The target is a DUF2470 domain-containing protein from Eubacteriales: MHDHHHTHEHGPDCGCGSGAHEHGPDCGCGEHAHEHGPDCDCGCHGHGNSVIDDALILSRSGTVRFEKPLRADSALDALVRKIQEICEAVAVDRVILGHVKALIQCEAGQAALSITRVDAPDVTVVGAWRDDAAVSECRLSLNILSVANTGARESVEALVAGLFE

The starting binder is a nanobody, numbered sequentially rather than by an antibody scheme: QVQLQESGGGLVQPGGSLRLSCAASGSSISDYRMGWYRQPPGKQREWVATISPTNLKRYADSVKGRFAISRDNAKNTVYLQMNDLKPEDTAVYYCNADDDDEESWGQGTQVTVSS

This is the structural model for those sequences.
């Protein structure tokens, strides 16, 4: 009668999160770039990794509106400036121990932003990018993971909330 | 008002490298999005690379991985490192500074990639 203890954690539906939470098919713990590093077999899999348990993890999606329409490149730069302010709150010596990532969608197209060094944002255009588009707003999906400066959680949450107002 | 002067162009063989410089005067480039554009013979000017005040760098697909833009705000200068040059990179290269209110262009520097 061994293996009657086959818990759902062995199935495709998840073995992560707080306990046996069933994220269903959308349990994408593996999509977190950091999750499969040395810090854990994901999931929320109940390993006693106190560094990850104390990590600052924040995800927020919403619309960022500009006071007036901007050129596509100017809109991107404006978003990067605001996100770098958040990065400053969690960085140690200009390095984020973790990552800050964003998906940006606007009239110009889509772009993916990744920051691990505050001074070196990395932007990848997804598909076409219309430089001549007038951009009044962007849909922004922001994901933050940091294992440093985690005591700044309230400040980071305030900065993120201000970004979407 | 910023004024721009490019340098570093010349003749180079395929596979070679050149480094272009764009010296700015009249104003600091700290708040400008700086860029490089090029005009191949008989064609319209096309975008090559941009670097924002926040050090966000973007490249045209045709040069990504071969060209690197950088800025030195203390020297008021922008650079374009061009590696693995190809004949289709032959063009007059122009420096651009843009802060959404004003836009400035340099006079251009010729890059020729030929045997």

The site on the target includes a helix carrying charged Asp73, Asp77 and Arg81, polar Ser74 and nonpolar Val80. Pro121, Val123 and Val125 offer more nonpolar surface, while loops supply charged Lys68, Arg71, Asp131 and Asp132. All structures and binding changes here are computed predictions, not observations.

Each candidate is built on the running best, initially the starting nanobody. Substitutions always belong to the binder.

Problem: Is the Asp100Ser candidate predicted to bind less well than the running best?

Solution: Yes, less well. Asp100, in the binder's CDR3 loop, hydrogen-bonds to target Ser74. Serine is shorter and uncharged, and may not maintain that bond in this setting. The candidate has no reliable modelled pose, so this remains an inference.

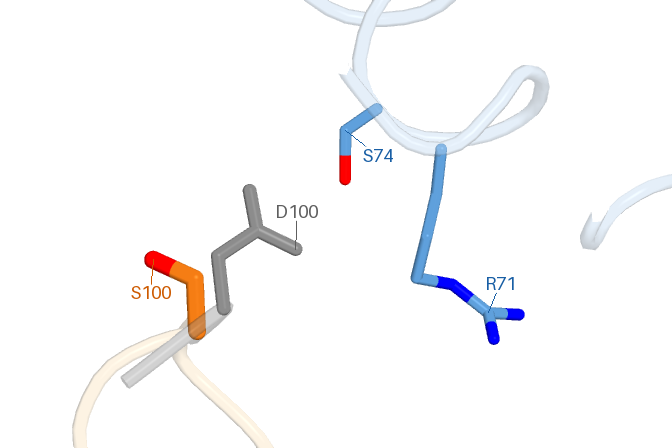
Asp100Ser is shown with the old side chain gray, the new one orange, and target Arg71 and Ser74 blue. Each close-up shows one of several predicted models, with close polar atoms joined by dashes; the text counts only contacts that most of the models share.

Problem: Tell me whether Pro53Leu + Asn55Phe + Arg58Lys gains or loses affinity.

Solution: It loses predicted affinity. In the binder's CDR2, Pro53 grazes the target helix, Asn55 hydrogen-bonds to the backbone of target Asp119, and Arg58 forms salt bridges with target Asp73 and Asp131. Phenylalanine lacks asparagine's polar group, and lysine keeps the charge without arginine's broad bonding head. No single substitution can be blamed.

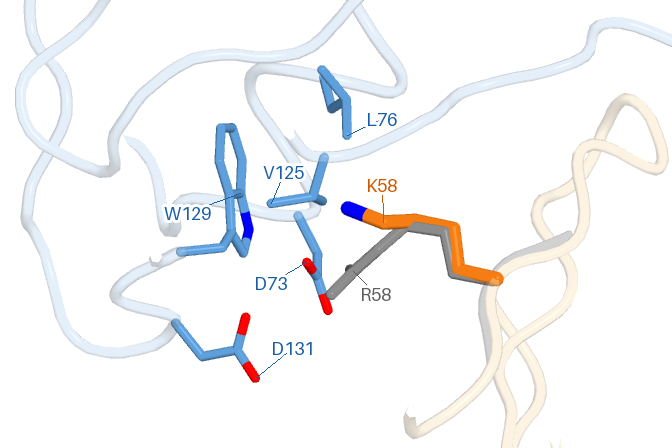
Arg58Lys is overlaid on the earlier pose, near target Asp73, Trp129 and Asp131.

Problem: What consequence does Arg33His + Arg58Leu + Asp100Glu have for binding?

Solution: Predicted binding becomes weaker. Binder Arg33, in CDR1, and Asp100 both hydrogen-bond to target Ser74, and their replacements differ in reach. Leucine also cannot make the salt bridges of Arg58. Any of these could matter.

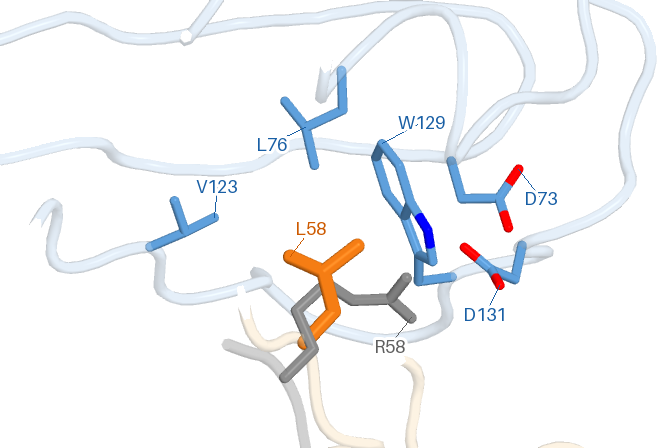
Arg58Leu appears with target Asp73, Leu76 and Asp131.

Problem: Say we engineer Pro53Arg + Asn55Tyr + Arg58Tyr into the binder. Gain, loss, or no real change?

Solution: A predicted loss. Position 58 gives up its positive charge opposite the target's aspartates, while position 53 acquires one near target Arg81. That may be an unfavorable trade, though the larger ring at 55 could also contribute.

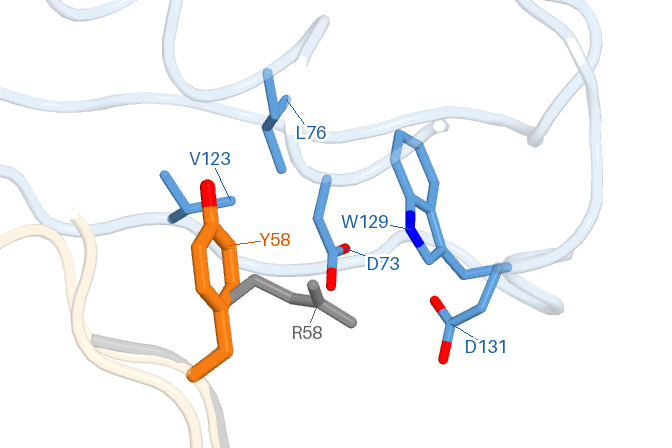
Arg58Tyr is overlaid on the earlier pose, beside target Asp73, Trp129 and Asp131.

Problem: Tell me whether Asp98Thr affects binding.

Solution: It seems to: modelled binding weakens. Binder Asp98, in CDR3, forms a salt bridge with target Arg71. Neutral threonine cannot supply that attraction, which plausibly explains the loss.

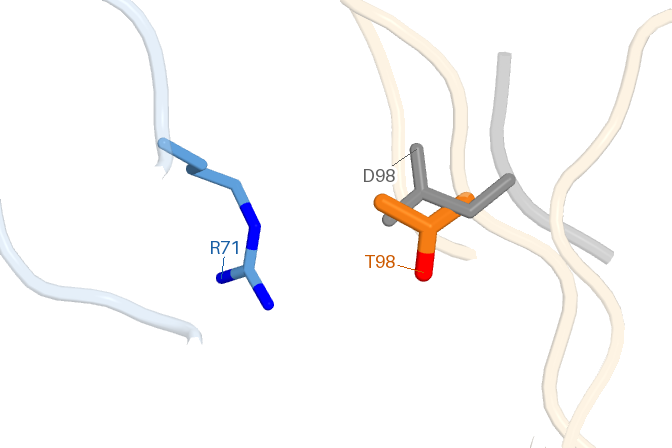
Asp98Thr is drawn with target Arg71.

Problem: Is Ser52Ala + Pro53Ile + Asn55Leu expected to bind less well than the running best?

Solution: Yes, less well. These CDR2 substitutions remove the groups through which Ser52 hydrogen-bonds to target Asp77 and Asn55 to target Asp119. Those bonds may be missed here, and the effect of isoleucine cannot be separated from their removal.

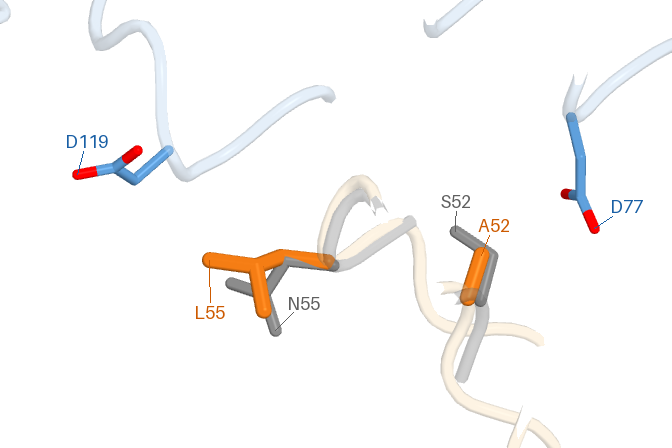
Asn55Leu and Ser52Ala appear with target Asp77 and Asp119.

Problem: Tell me whether Pro53Ser + Thr54Ser + Asn55Lys gains or loses affinity.

Solution: It loses computed affinity. Binder Thr54 hydrogen-bonds to target Asp77, rests against Arg81 and shares a backbone hydrogen bond with Gln84. Serine keeps the hydroxyl but drops a methyl group. Reduced packing, a looser loop without proline, or disruption of the bond at 55 could each be responsible.

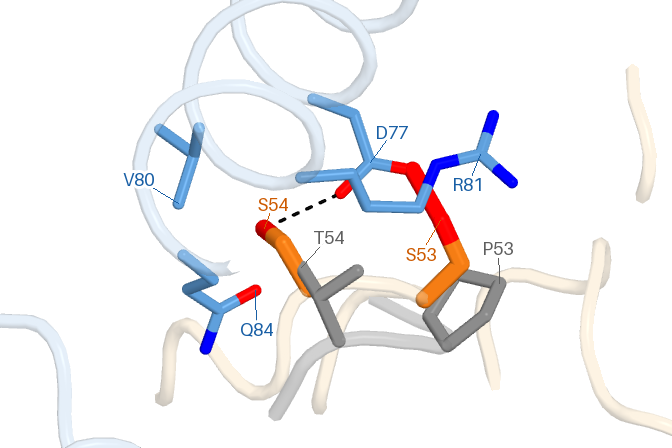
Thr54Ser and Pro53Ser are shown with target Asp77, Arg81 and Gln84.

Problem: What consequence does Ser52Lys + Thr54Asn + Asp100Arg have for binding?

Solution: Modelled binding becomes weaker. All the original side chains are short and hydrogen-bond to the target helix, at Asp77 or Ser74. Long lysine and arginine may crowd these close contacts, although their actual placement is uncertain.

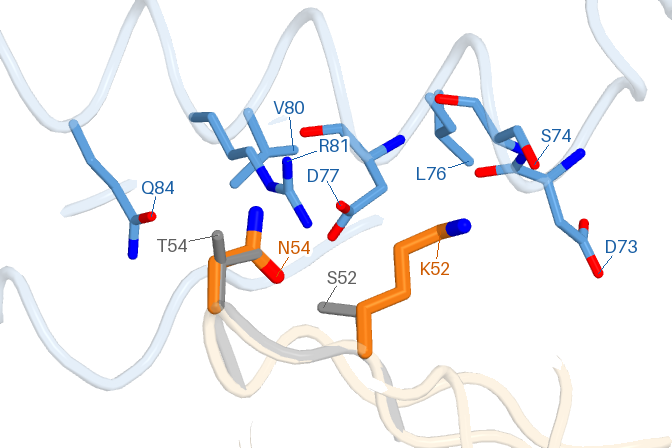
Ser52Lys and Thr54Asn are overlaid on the earlier pose, by target Ser74, Asp77 and Arg81.

Problem: Say we introduce Arg33Tyr. Gain, loss, or no real change?

Solution: A loss, by prediction. Binder Arg33 lies against target Asp73 and bonds to Ser74, but also sits close to the like charge of target Arg71. Tyrosine removes that repulsion, yet its rigid ring may fit poorly.

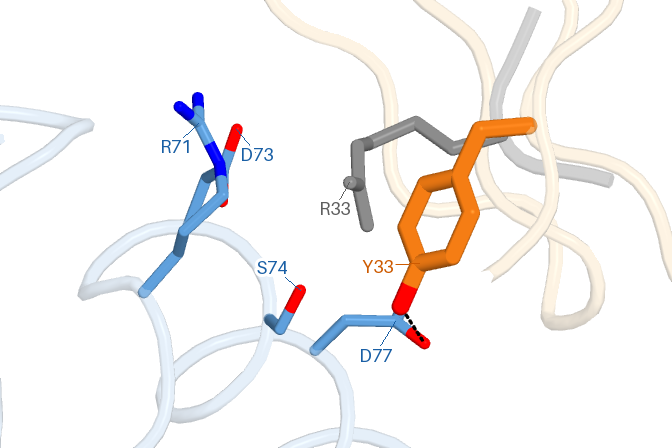
Arg33Tyr appears among target Arg71, Asp73, Ser74 and Asp77.

Problem: Tell me whether Thr54Val + Leu56Phe + Arg58Leu affects binding.

Solution: It seems to: predicted binding weakens. Binder Leu56 nestles against target Leu76, Pro121 and Val123, where phenylalanine may be too bulky. The other substitutions remove a bonding hydroxyl and a paired charge, so the cause is unresolved. The starting nanobody remains the running best.

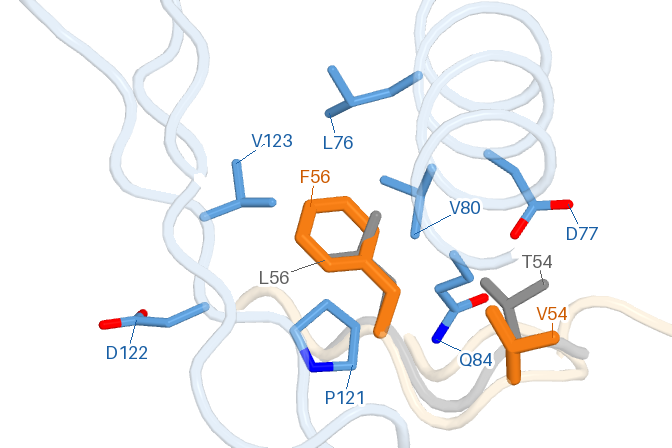
Thr54Val and Leu56Phe are overlaid on the earlier pose, near target Leu76, Asp77, Pro121 and Val123.

Problem: Is Arg33Leu predicted to bind less well than the running best?

Solution: No, it is predicted to bind better, and becomes the running best. Leucine gives up the hydrogen bond to target Ser74 but lies against both Arg71 and Asp73. Elsewhere, binder Thr54 gains a backbone hydrogen bond with target Asp77, Leu56 reaches target Val80, and Asp101 forms a salt bridge with target Lys68. Relief of repulsion probably helps, but tyrosine is neutral too, so leucine's size and shape seem to matter as well.

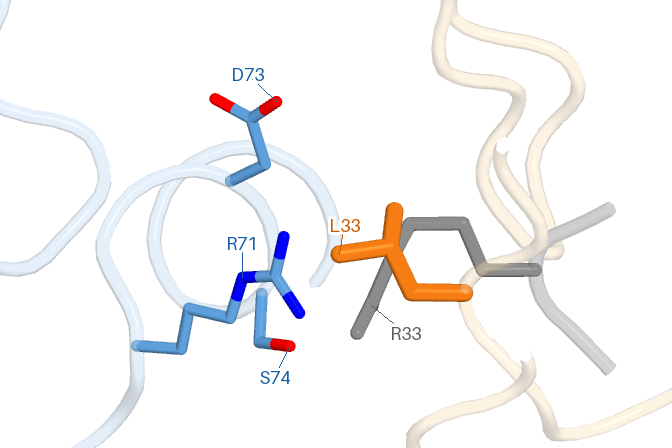
Arg33Leu appears among target Arg71, Asp73 and Ser74.

Problem: Tell me whether Asp101Trp gains or loses affinity.

Solution: It loses a great deal of predicted affinity. Tryptophan removes this CDR3 position's salt bridge with target Lys68 and brings in a large ring. Lost attraction and added bulk are both plausible causes.

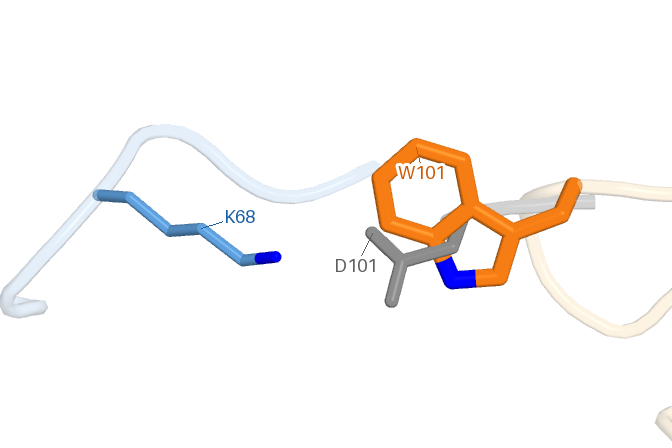
Asp101Trp is drawn with target Lys68.

Problem: What consequence does Asp31Thr + Pro53Ile + Asp100Ser have for binding?

Solution: Predicted binding becomes much stronger, and all three join Leu33 in the running best. In CDR1, Asp31 has no lasting contact, whereas Thr31 makes a backbone hydrogen bond with target Arg81. Pro53 only leans on target Asp77; Ile53 keeps that contact, adds a backbone hydrogen bond to it and reaches target Val80. Ser100 retains the bond to target Ser74, also bonds to its backbone and to Arg81, and touches Ala78.

The surroundings shift too. Binder Thr54 now meets target Pro121 and Val123, Leu33 trades target Arg71 for Ser74, and Ser52 lets go of target Asp77. Notice that Asp100Ser alone, and Pro53Ile in other company, lower predicted binding in the starting nanobody. A substitution's value appears to depend on its neighbors.

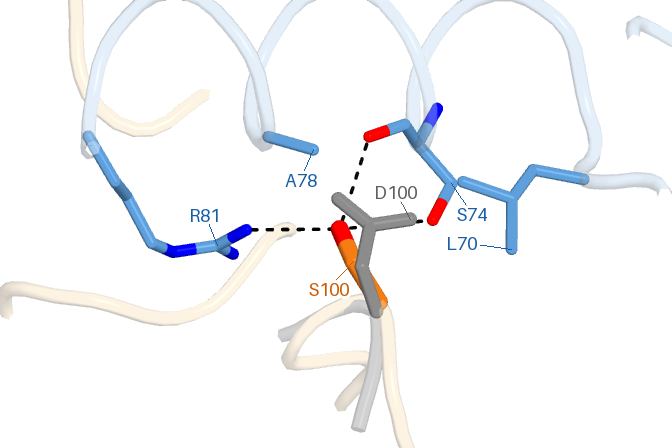
Asp100Ser is shown on superimposed binders, with target Ser74, Ala78 and Arg81.

Problem: Say we make Thr31Asn + Ile53Gly + Ser100Asp. Gain, loss, or no real change?

Solution: A large predicted loss. Glycine has no side chain to cover target Asp77 and Val80, and aspartate cannot donate hydrogen bonds as serine's hydroxyl does. Asparagine might also disturb the backbone contact with target Arg81. Their shares cannot be separated.

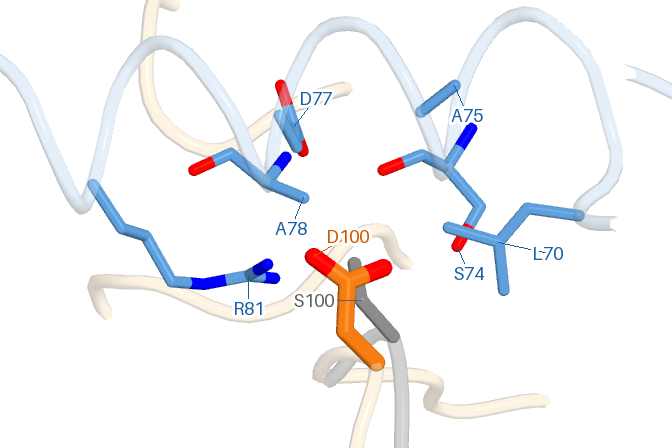
Ser100Asp is overlaid on the earlier pose, beside target Ser74, Asp77, Ala78 and Arg81.

Problem: Tell me whether Ile53Pro affects binding.

Solution: It seems to: computed binding weakens sharply. This reversal isolates position 53. Proline has no backbone amide hydrogen to donate and restricts the loop's shape, so it probably forfeits the bond with target Asp77 along with isoleucine's reach to Val80.

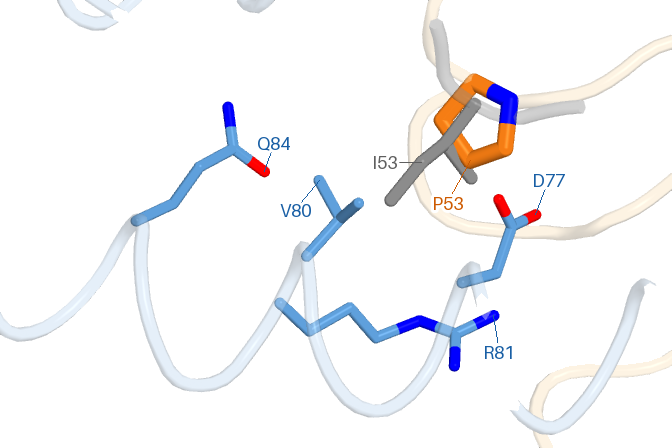
Ile53Pro is overlaid on the earlier pose, near target Asp77, Val80 and Arg81.

Problem: Is Thr31Asp + Thr54Tyr + Ser100Asp expected to bind less well than the running best?

Solution: Yes, far less well. Binder Thr54 fits against target Val80, Pro121 and Val123, where tyrosine may lack room. The aspartates may also upset the hydrogen bonds around target Ser74 and Arg81. Whichever matters most, keeping Ile53 is not enough.

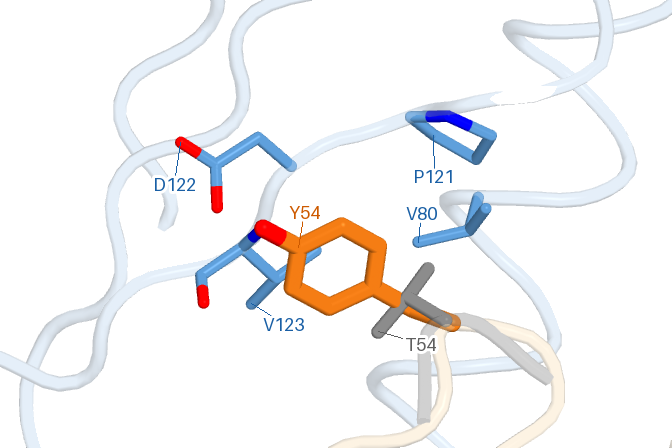
Thr54Tyr is overlaid on the earlier pose, by target Val80, Pro121 and Val123.

Problem: Tell me whether Leu56Arg + Arg58Ser + Asp101Ser gains or loses affinity.

Solution: It gains a great deal of predicted affinity and becomes the running best. Leu56 by now only brushes target Leu76, Val123 and Val125, whereas Arg56 lies along Val125 and forms a salt bridge with target Asp131. Ser58 surrenders Arg58's bridge to that aspartate and its contacts with target Trp129, but still touches Asp131 and hydrogen-bonds to it. Asp101 at this stage holds target Lys68 by a backbone hydrogen bond, which Ser101 preserves.

Nearby, the binder's framework Trp47 moves from target Asp131 to Arg71 and Asp132, and binder Thr50 replaces Tyr37 in bonding to target Arg71. In effect, the positive charge moves from 58 to 56. This may explain why Arg58 is dispensable here, though the gain belongs to the whole set.

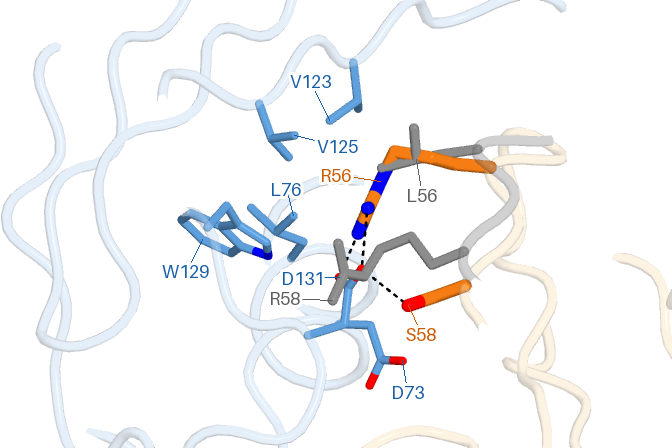
Leu56Arg and Arg58Ser appear with target Val125, Trp129 and Asp131.

Problem: What consequence does Ile53Pro have for binding in this background?

Solution: Predicted binding again becomes much weaker. Ile53 still makes its backbone hydrogen bond with target Asp77 and rests on Asp77 and Val80. The rearranged contacts around target Asp131 apparently cannot compensate for proline here.

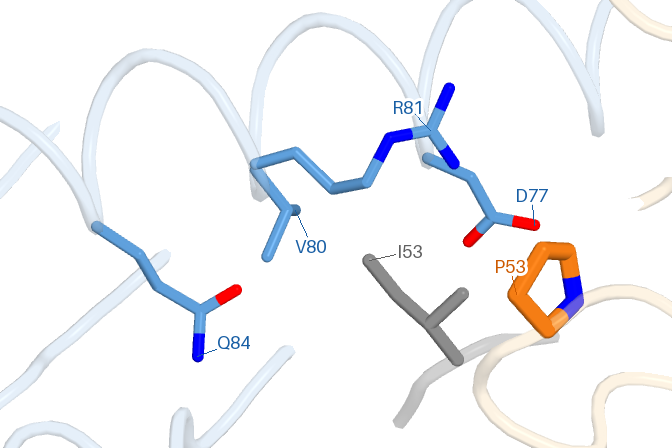
Ile53Pro is overlaid on the earlier pose, with target Asp77, Val80, Arg81 and Gln84.

The best design overall carries Asp31Thr + Arg33Leu + Pro53Ile + Leu56Arg + Arg58Ser + Asp100Ser + Asp101Ser. It is predicted to bind far better than the start, with a confidently modelled interface.

Its sequence is: QVQLQESGGGLVQPGGSLRLSCAASGSSISTYLMGWYRQPPGKQREWVATISITNRKSYADSVKGRFAISRDNAKNTVYLQMNDLKPEDTAVYYCNADDSSEESWGQGTQVTVSS

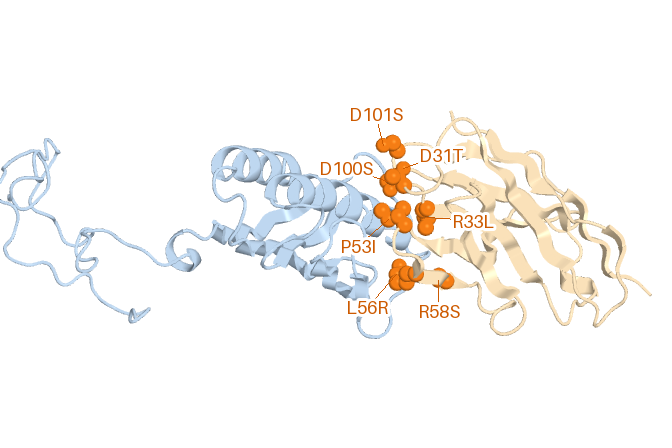
The final complex shows the target in pale blue and the binder in pale orange, with side chains that differ from the start as orange spheres.

What, then, does this target want? Along its helix, the predictions favor aliphatic packing and short-range hydrogen bonds. The best-isolated evidence supports binder Leu33 against target Asp73 and Ser74, and binder Ile53 against target Asp77 and Val80. Small polar Thr31 and Ser100, favored as part of a set, join binder Asp98 and Asp99 in a bonding network around target Ser74 and Arg81.

Beyond the helix, the predictions favor compact Thr54 on the target's nonpolar patch, and long, positive Arg56 with small Ser58 facing target Asp131. Binder Trp47 and Thr50 engage target Arg71, while serine suffices at 101 for the backbone bond with target Lys68.

They disfavor proline at binder position 53, arginine or tyrosine at 33, tryptophan at 101 and, at least in the starting nanobody, threonine at 98. Bulky residues at 52, 54 and 100 are also suspect, although they are tested only alongside other substitutions.